# A nanobody against the strands and loops of a bacterial Ig-like domain

A surface rich in threonine, glycine and alanine gives a binder few large hydrophobic groups to bury. The site on this bacterial Ig-like domain-containing protein from Bacteroidota combined such residues with isoleucines and loop aspartates. Its chemical problem was how to cover the nonpolar patches while compensating hydroxyls, carboxylates and backbone groups for the water they lost.

The binder was a nanobody of 119 residues, with both chains numbered sequentially rather than by an antibody scheme. All structures and binding outcomes were computed, and none was tested by experiment.

Target sequence: MWIKKNADGSSNSFNFTPPSGSAAQVKEVLFPIAEVQVPAYAATLAVTIKQMETFLQPATLTGAVTINVTVDAQVTPGAKLHLKLTADGTQCIATIGTGFDAAAPDLTVAISSTVFKSYTYDGTAFVPS

Starting nanobody: QVQLVESGGGLVQPGGSLRLSCAASGSGLKMSYTGWYRQAPGEQRESVASMDSDGNTYYADSVKGRFTISRDNAKNTVALQMNSLKPEDTAVYYCHANIPLGRLKYQYWGQGTQVTVSS

Backbone model:
Amino acid sequence: MWIKKNADGSSNSFNFTPPSGSAAQVKEVLFPIAEVQVPAYAATLAVTIKQMETFLQPATLTGAVTINVTVDAQVTPGAKLHLKLTADGTQCIATIGTGFDAAAPDLTVAISSTVFKSYTYDGTAFVPS
Amino acid sequence: QVQLVESGGGLVQPGGSLRLSCAASGSGLKMSYTGWYRQAPGEQRESVASMDSDGNTYYADSVKGRFTISRDNAKNTVALQMNSLKPEDTAVYYCHANIPLGRLKYQYWGQGTQVTVSS
């Protein structure tokens, strides 16, 4: 399956069945499509991970946020999720919630600061890298 | 199964105080994140106060200095002390907790408790 990433962070897909013996060609075309998601701030963010590499960069936090992820069926173990959180006038807590490993810590984003955190999907949960 | 139960809501006059409490059912549970949210009729649910597992806190600007969140890990409870209450604090208040079960974390919401501030 082929994925097209739109500027608004949405994705389009189309079906493709590669010819037999075209592994190198399919590998190049299916080479990771990174998606960038930039959801507006909300107290609870429900994010669907659709690619093998996702940059999740919510708009500047104006309060506490809970980040929950769901993984589409095409996403397999080894997928990467890169989280970028920015706070401006107040310290914010980002709760690392559904879809993440139980040991994944919540993130405190200090006033006027940016926090980066990366995760790897192991087939069950996103685990801090 | 885990359940969150709020208590302590009610009717109070402006300038009064209330203490909301939330208890998590289930033995051996550890809340890694706890928070209080509120929703007034016709409005979106908003975060009021929260605390992570390390004790870092967040308060909405509208309640800073008046509300205090606290947690008792031995009793698996979280509380919201609300002082200097105003009519605009009138809402249903919900307890929210992030609780690890096995390898995954799950979020639970209480049923809500009504707080009414009225003269």
């Amino acid at each position: 399956m082929w994925i097209k990433k739109n500027a608004d962070g949405s994705s389009n897909s189309f079906n493709f069945t590669p010819p037999s013996g075209s592994a190198a060609q399919v590998k190049e075309v299916l080479f990771p499509i990174a998606e960038v998601q930039v959801p507006a701030y909300a107290a609870t963010l429900a994010v669907t991970i659709k690619q093998m590499e996702t940059f999740l960069q919510p708009a500047t936090l104006t309060g506490a946020v809970t980040i929950n992820v769901t993984v589409d069926a095409q996403v397999t173990p080894g997928a990467k999720l890169h989280l970028k959180l920015t706070a401006d006038g107040t310290q914010c807590i980002a709760t690392i919630g559904t879809g993440f490993d139980a040991a994944a810590p919540d993130l405190t984003v200090a006033i006027s600061s940016t926090v980066f955190k990366s995760y790897t999907y192991d087939g069950t949960a996103f685990v801090p890298s | 199964q885990v359940q969150l139960v709020e208590s302590g809501g009610g009717l109070v006059q402006p300038g009064g105080s209330l203490r909301l409490s939330c208890a998590a059912s289930g033995s051996g549970l550890k809340m890694s994140y706890t928070g209080w949210y509120r929703q007034a009729p016709g409005e979106q649910r908003e975060s009021v106060a929260s605390m992570d597992s390390d004790g870092n806190t967040y308060y909405a600007d509208s309640v800073k200095g008046r509300f205090t969140i606290s947690r008792d890990n031995a009793k698996n409870t979280v509380a919201l002390q609300m002082n200097s209450l105003k009519p605009e604090d009138t809402a249903v208040y919900y307890c929210h907790a992030n609780i690890p079960l096995g390898r995954l974390k799950y979020q639970y919401w209480g049923q809500g408790t009504q707080v009414t501030v009225s003269s």

Each variant was made from, and compared with, the best design so far, called the parent. Replacements always refer to the nanobody.

## CDR2 and the target's glycine–alanine loop

The first variant combined Tyr58→His in CDR2 with Lys105→Thr in CDR3, and was disfavored by the calculation. In the parent, Tyr58 lay against target Gly63 and Ala64, while Lys105 hydrogen-bonded to the backbone of target Ile96 and Ala104 and rested on Ala102. The variant could not be placed reliably on the target. A smaller ring or the loss of lysine's reach could have been responsible.

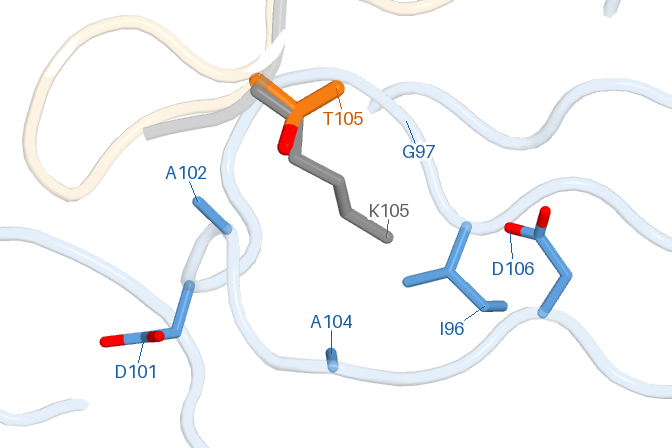
Lys105→Thr near target Ile96, Ala102 and Ala104, with the old side chain in gray, the new one in orange and target residues in blue. Dashes in these pictures mark polar contacts in a single prediction; the description keeps to bonds found in a majority of the models.

Tyr58→Asn together with Leu104→Gly was predicted to impair binding. Leu104 had only grazed target Phe100, Ala102, Thr124 and Ala125, but glycine can loosen a loop, and asparagine lacks the flat ring that had covered target Gly63 and Ala64. No dependable binding arrangement emerged to distinguish these explanations.

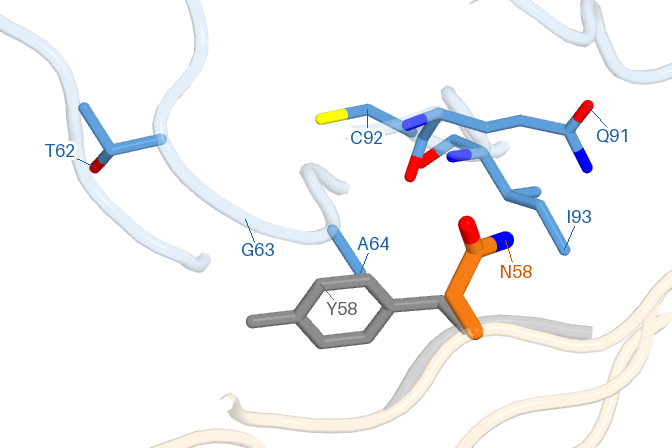
Tyr58→Asn near target Gly63, Ala64 and Ile93, with the variant overlaid on the parent's pose.

Pairing Tyr58→Asn with Ser32→Gly in CDR1 gave a predicted loss. Ser32 had made only marginal contact with target Asp106, and the variant's position was again uncertain. The shared loss of Tyr58 suggested that its ring suited a loop whose small residues allow close approach, although it was never replaced alone.

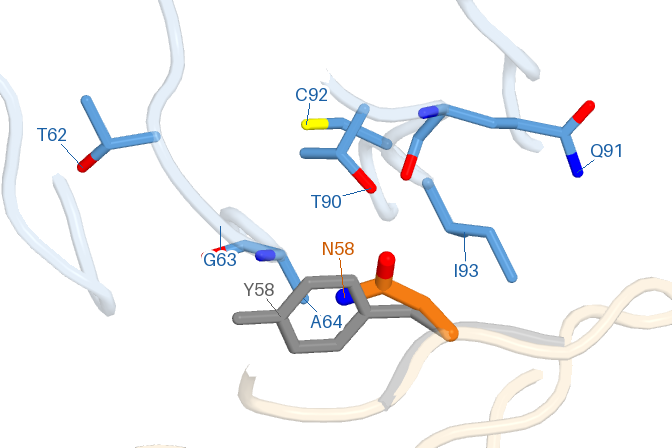
Tyr58→Asn in the variant carrying Ser32→Gly, superimposed on the parent's pose beside target Gly63, Ala64 and Gln91.

## CDR1 and its neighbors at the acidic edge

Tyr33→Lys, made alone, was expected to hurt. Tyr33 had rested on target Ile93 and Thr95, and the lysine variant had no convincing fit. Although target Asp106 was nearby, a long, charged side chain may have been poorly suited to this partly nonpolar strand surface. The starting design remained the parent.

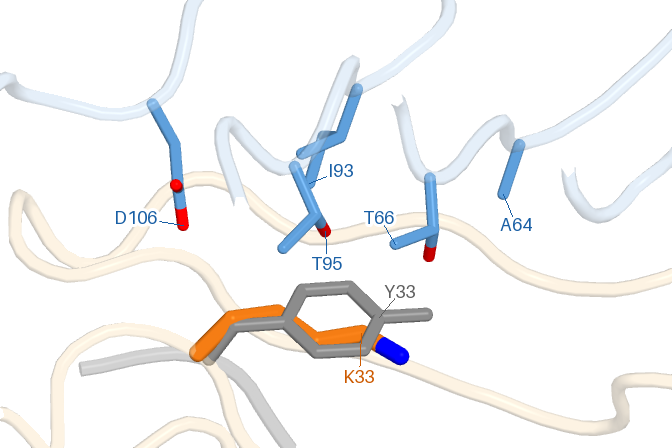
Tyr33→Lys beside target Ile93, Thr95 and Asp106.

With Ser32→Arg, predicted affinity was higher. Where serine had merely brushed target Asp106, arginine hydrogen-bonded to the backbone of target Ala102. Its length probably let it reach a carbonyl unavailable to serine, and its charge may have suited the acidic loop, although no salt bridge appeared. This variant became the parent.

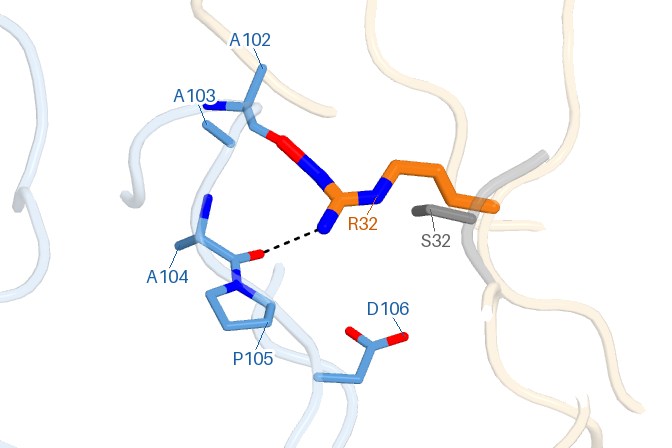
Ser32→Arg beside the target loop from Ala102 to Asp106.

Lys30→Glu in CDR1 with Pro100→Ala in CDR3 was disfavored by the calculation. Lys30 had no persistent contact with the target, and Pro100 only skimmed target Ala102. These sparse contacts did not explain the result, and the variant's binding mode was unresolved.

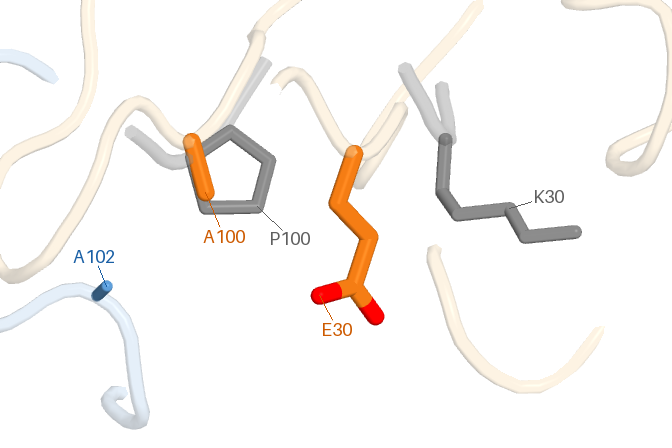
Pro100→Ala and Lys30→Glu, shown with target Ala102.

Asp52→Asn in CDR2 with Leu104→Val brought a large predicted loss. Asp52 had lain against target Ile93 and Asp106, while Leu104 touched the target loops lightly. Removing a negative charge beside an aspartate might have seemed useful, but this pair gave no credible complex, and the cost could not be assigned to either replacement.

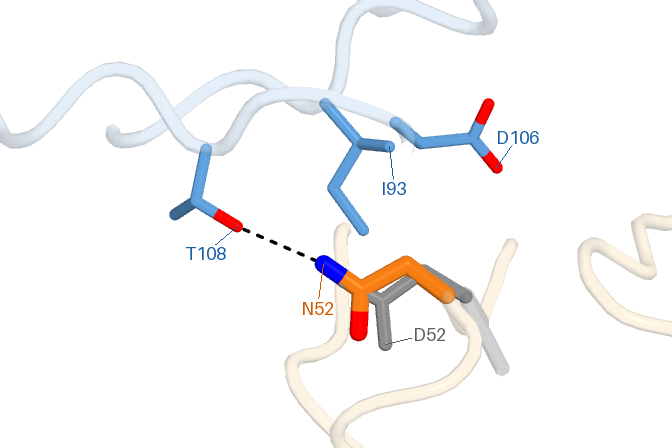
Asp52→Asn near target Ile93, Asp106 and Thr108.

Pro100→Ala on its own was predicted to impair binding, and the variant could not be positioned with confidence. Since proline's contact with target Ala102 had been slight, its ring may instead have helped hold CDR3 in shape in this parent, which was retained.

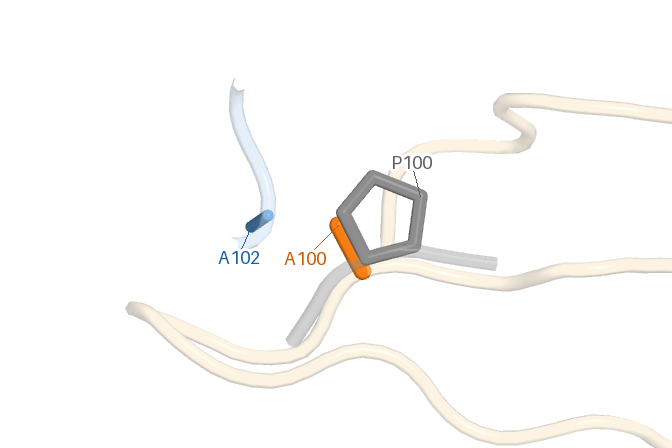
Pro100→Ala as a single replacement, next to target Ala102.

## The strand face and its flanking loops

A variant combining Lys30→Glu, Tyr33→Asn, Pro100→Ala and Leu104→Phe was strongly favored by the calculation. Tyr33 had packed against target Ile93, Thr95 and Asp106. Asn33 stayed against the latter two, hydrogen-bonded to Thr95 and made a backbone hydrogen bond with Asp106. Phe104 settled on target Thr124, which leucine had scarcely reached. The nanobody's Arg103 also gained packing on Thr124, and its Lys105 a backbone hydrogen bond with target Thr98.

Glu30 still had no lasting contact, and Ala100 only grazed target Ala102. Because that pair had been disfavored earlier, the gain probably arose from the compact amide at 33, the larger ring at 104, or both. All four replacements passed into the new parent.

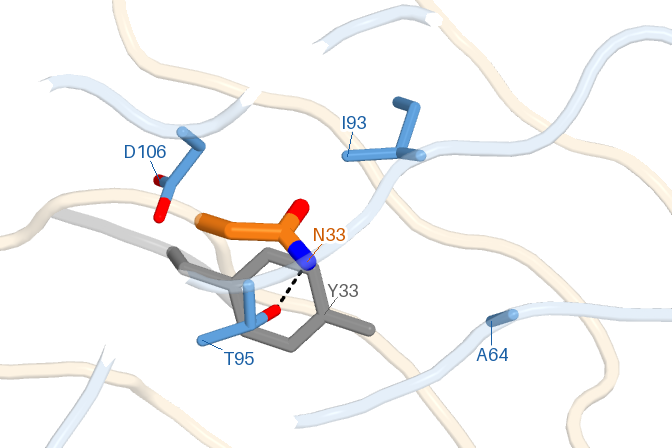
Tyr33→Asn beside target Ile93, Thr95 and Asp106.

Arg32→Ser, Asn33→Tyr, Thr57→Ile and Tyr58→Ala together lowered predicted affinity sharply. The two reversions gave up hydrogen bonds to target Ala102, Thr95 and Asp106. Ile57 preserved its backbone bond to target Gln91, which required no particular side chain. Ala58 packed on target Gln91, Cys92 and Ile93, but no longer covered Gly63 and Ala64.

In CDR3, Asn98 lost its bond to the backbone of target Ile96, Arg103 left target Thr124, and Lys105 left target Gly97 while forming a salt bridge with Asp106. That new ion pair evidently did not compensate for such widespread losses.

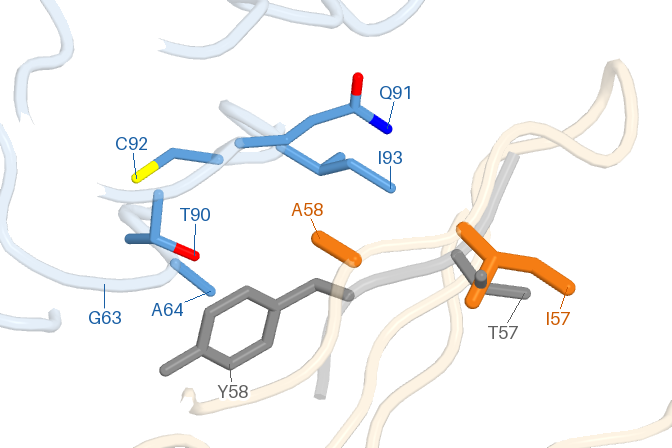
Tyr58→Ala and Thr57→Ile near target Gly63, Ala64, Gln91 and Ile93.

Arg32→Gly with Asn98→His was expected to hurt considerably. Besides removing arginine's bond to target Ala102, it replaced an asparagine that packed on target Thr95 and hydrogen-bonded to Asp106 and the Ile96 backbone. Histidine's bulkier ring may have been unable to reproduce that geometry, but no reliable complex was obtained and the two effects were inseparable. The parent was unchanged.

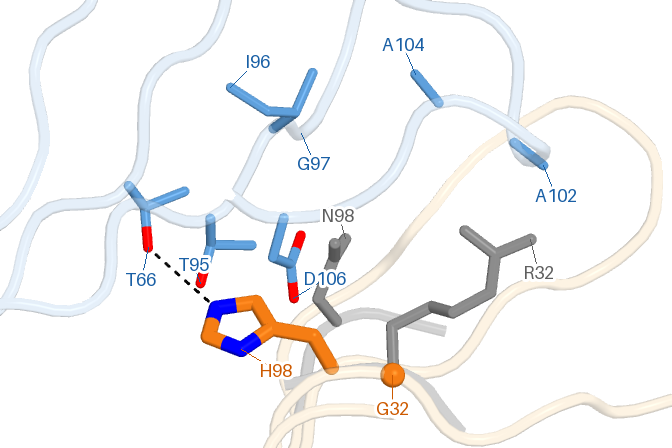
Asn98→His and Arg32→Gly near target Thr95, Ile96, Ala102 and Asp106.

## Side chains around the target's Ile93

Ser50→Gly with Asp52→Ser, both in CDR2, was predicted to improve binding. Position 50 remained in faint contact with target Ile93. Asp52 had hydrogen-bonded to target Thr108 in this parent, whereas Ser52 hardly reached it, and Asn33 gained a bond to the backbone of target Ala94. Smaller side chains may have let CDR1 seat better. Charge removal alone was a less secure explanation, given the earlier result with Asn52. This variant became the parent.

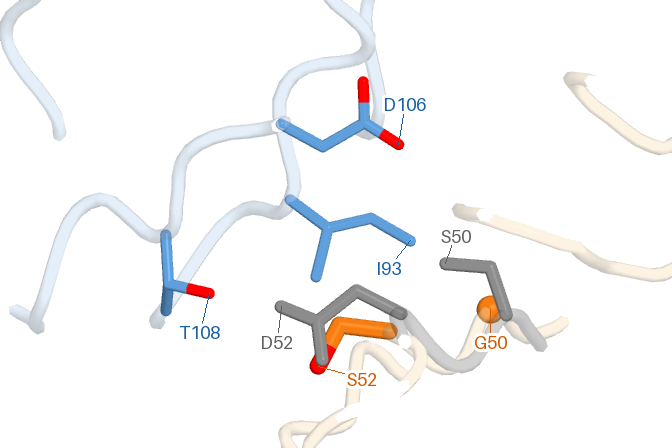
Asp52→Ser and Ser50→Gly near target Ile93, Asp106 and Thr108.

Thr34→Ser in CDR1 with the reversion Gly50→Ser produced a predicted gain. Position 34 lost its slight contact with target Ile93, while position 50 kept its own. Asn33 exchanged its bond to target Ala94 for packing on Ile93, suggesting a small adjustment in fit, though the contacts offered no clear reason for the gain. Neither Gly50 nor the Ala94 bond was evidently required, and the variant was carried forward.

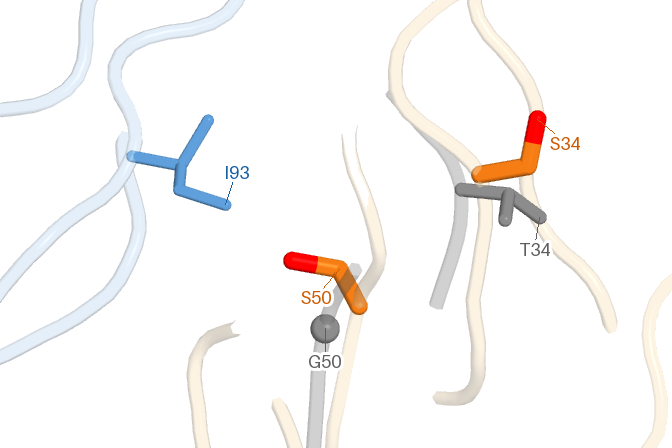
Gly50→Ser and Thr34→Ser beside target Ile93.

## Along CDR3

Gly102→Ile was strongly disfavored by the calculation. Both residues made only glancing contact with target Ala102. Farther away, Ser52 gained packing on target Ile93, but Tyr58 lost contact with target Ala64, and framework Lys64 lost its hydrogen bond to target Thr90. A branched side chain may have restricted a turn that needed glycine's flexibility, shifting the whole nanobody.

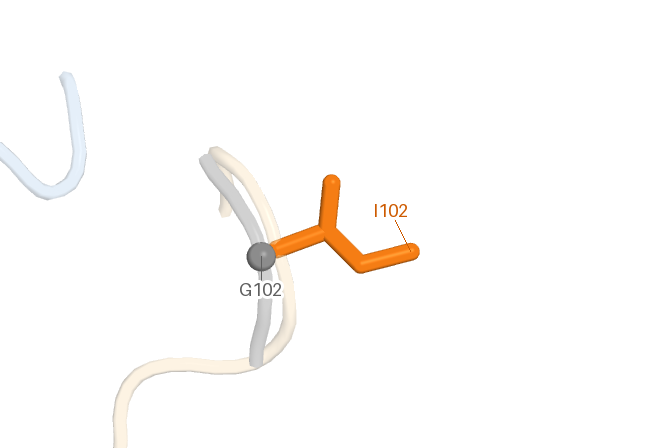
Gly102→Ile, with no target residue near enough to be drawn.

Asn98→Thr was predicted to impair binding severely. Threonine kept the packing on target Thr95 but lost the hydrogen bonds to Asp106 and the Ile96 backbone. The nanobody's Asn33 lost its Ile93 packing and its backbone bond with Asp106, and its Asn56 no longer packed on target Thr108. New contacts, from Asn33 to target Thr95 and from Gln107 to target Thr98, did not compensate. As with histidine, the likely deficiency was the absence of an amide of the right reach.

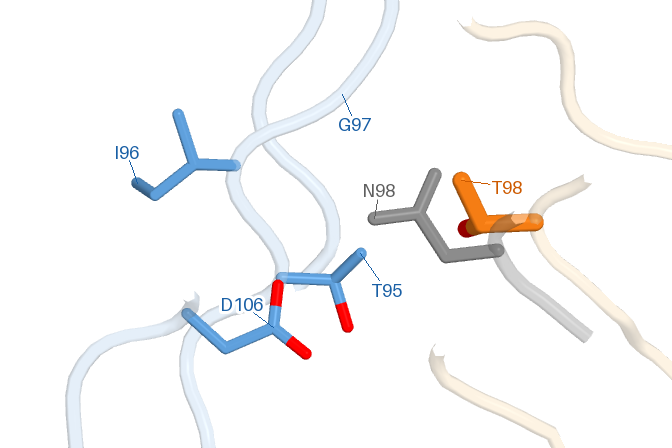
Asn98→Thr among target Thr95, Ile96, Gly97 and Asp106.

## What the site asks of a binder

The best design was the parent obtained with Thr34→Ser and Gly50→Ser. It differed from the start by Lys30→Glu, Ser32→Arg, Tyr33→Asn, Thr34→Ser, Asp52→Ser, Pro100→Ala and Leu104→Phe. Its interface was modelled with confidence, and its predicted binding was much better than that of the starting nanobody.

Final nanobody: QVQLVESGGGLVQPGGSLRLSCAASGSGLEMRNSGWYRQAPGEQRESVASMSSDGNTYYADSVKGRFTISRDNAKNTVALQMNSLKPEDTAVYYCHANIALGRFKYQYWGQGTQVTVSS

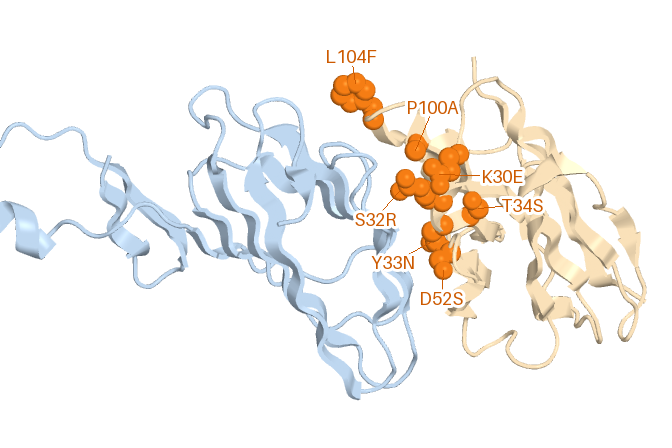
The final complex, with the target in pale blue, the nanobody in pale orange and side chains that differed from the start as orange spheres.

The predictions favored compact amides at the center, with Asn98 and Asn33 engaging target Thr95, Asp106 and the Ile96 backbone. At the acidic edge they favored long, basic side chains: Arg32 and Lys105 reached the target backbone, while Arg103 formed salt bridges with target Asp101 and Asp122. Aromatic rings covered the flanks, with Tyr58 on target Gly63, Ala64 and Ile93, and Phe104 on Thr124. Asn56, the Thr57 backbone, Lys64 and Gln107 added hydrogen bonds to target Thr108, Gln91, Thr90 and Asn68, respectively.

Single replacements supported Arg32, Asn98 and Gly102 most directly. The preferences at 33, 58, 104 and 105, and for small serines at 34 and 52, rested largely on combined changes, and Glu30 and Ala100 may simply have been tolerated. The calculations argued against lysine at 33, a bulky branched residue at 102, surrendering the amide at 98 and, less directly, shrinking the ring at 58.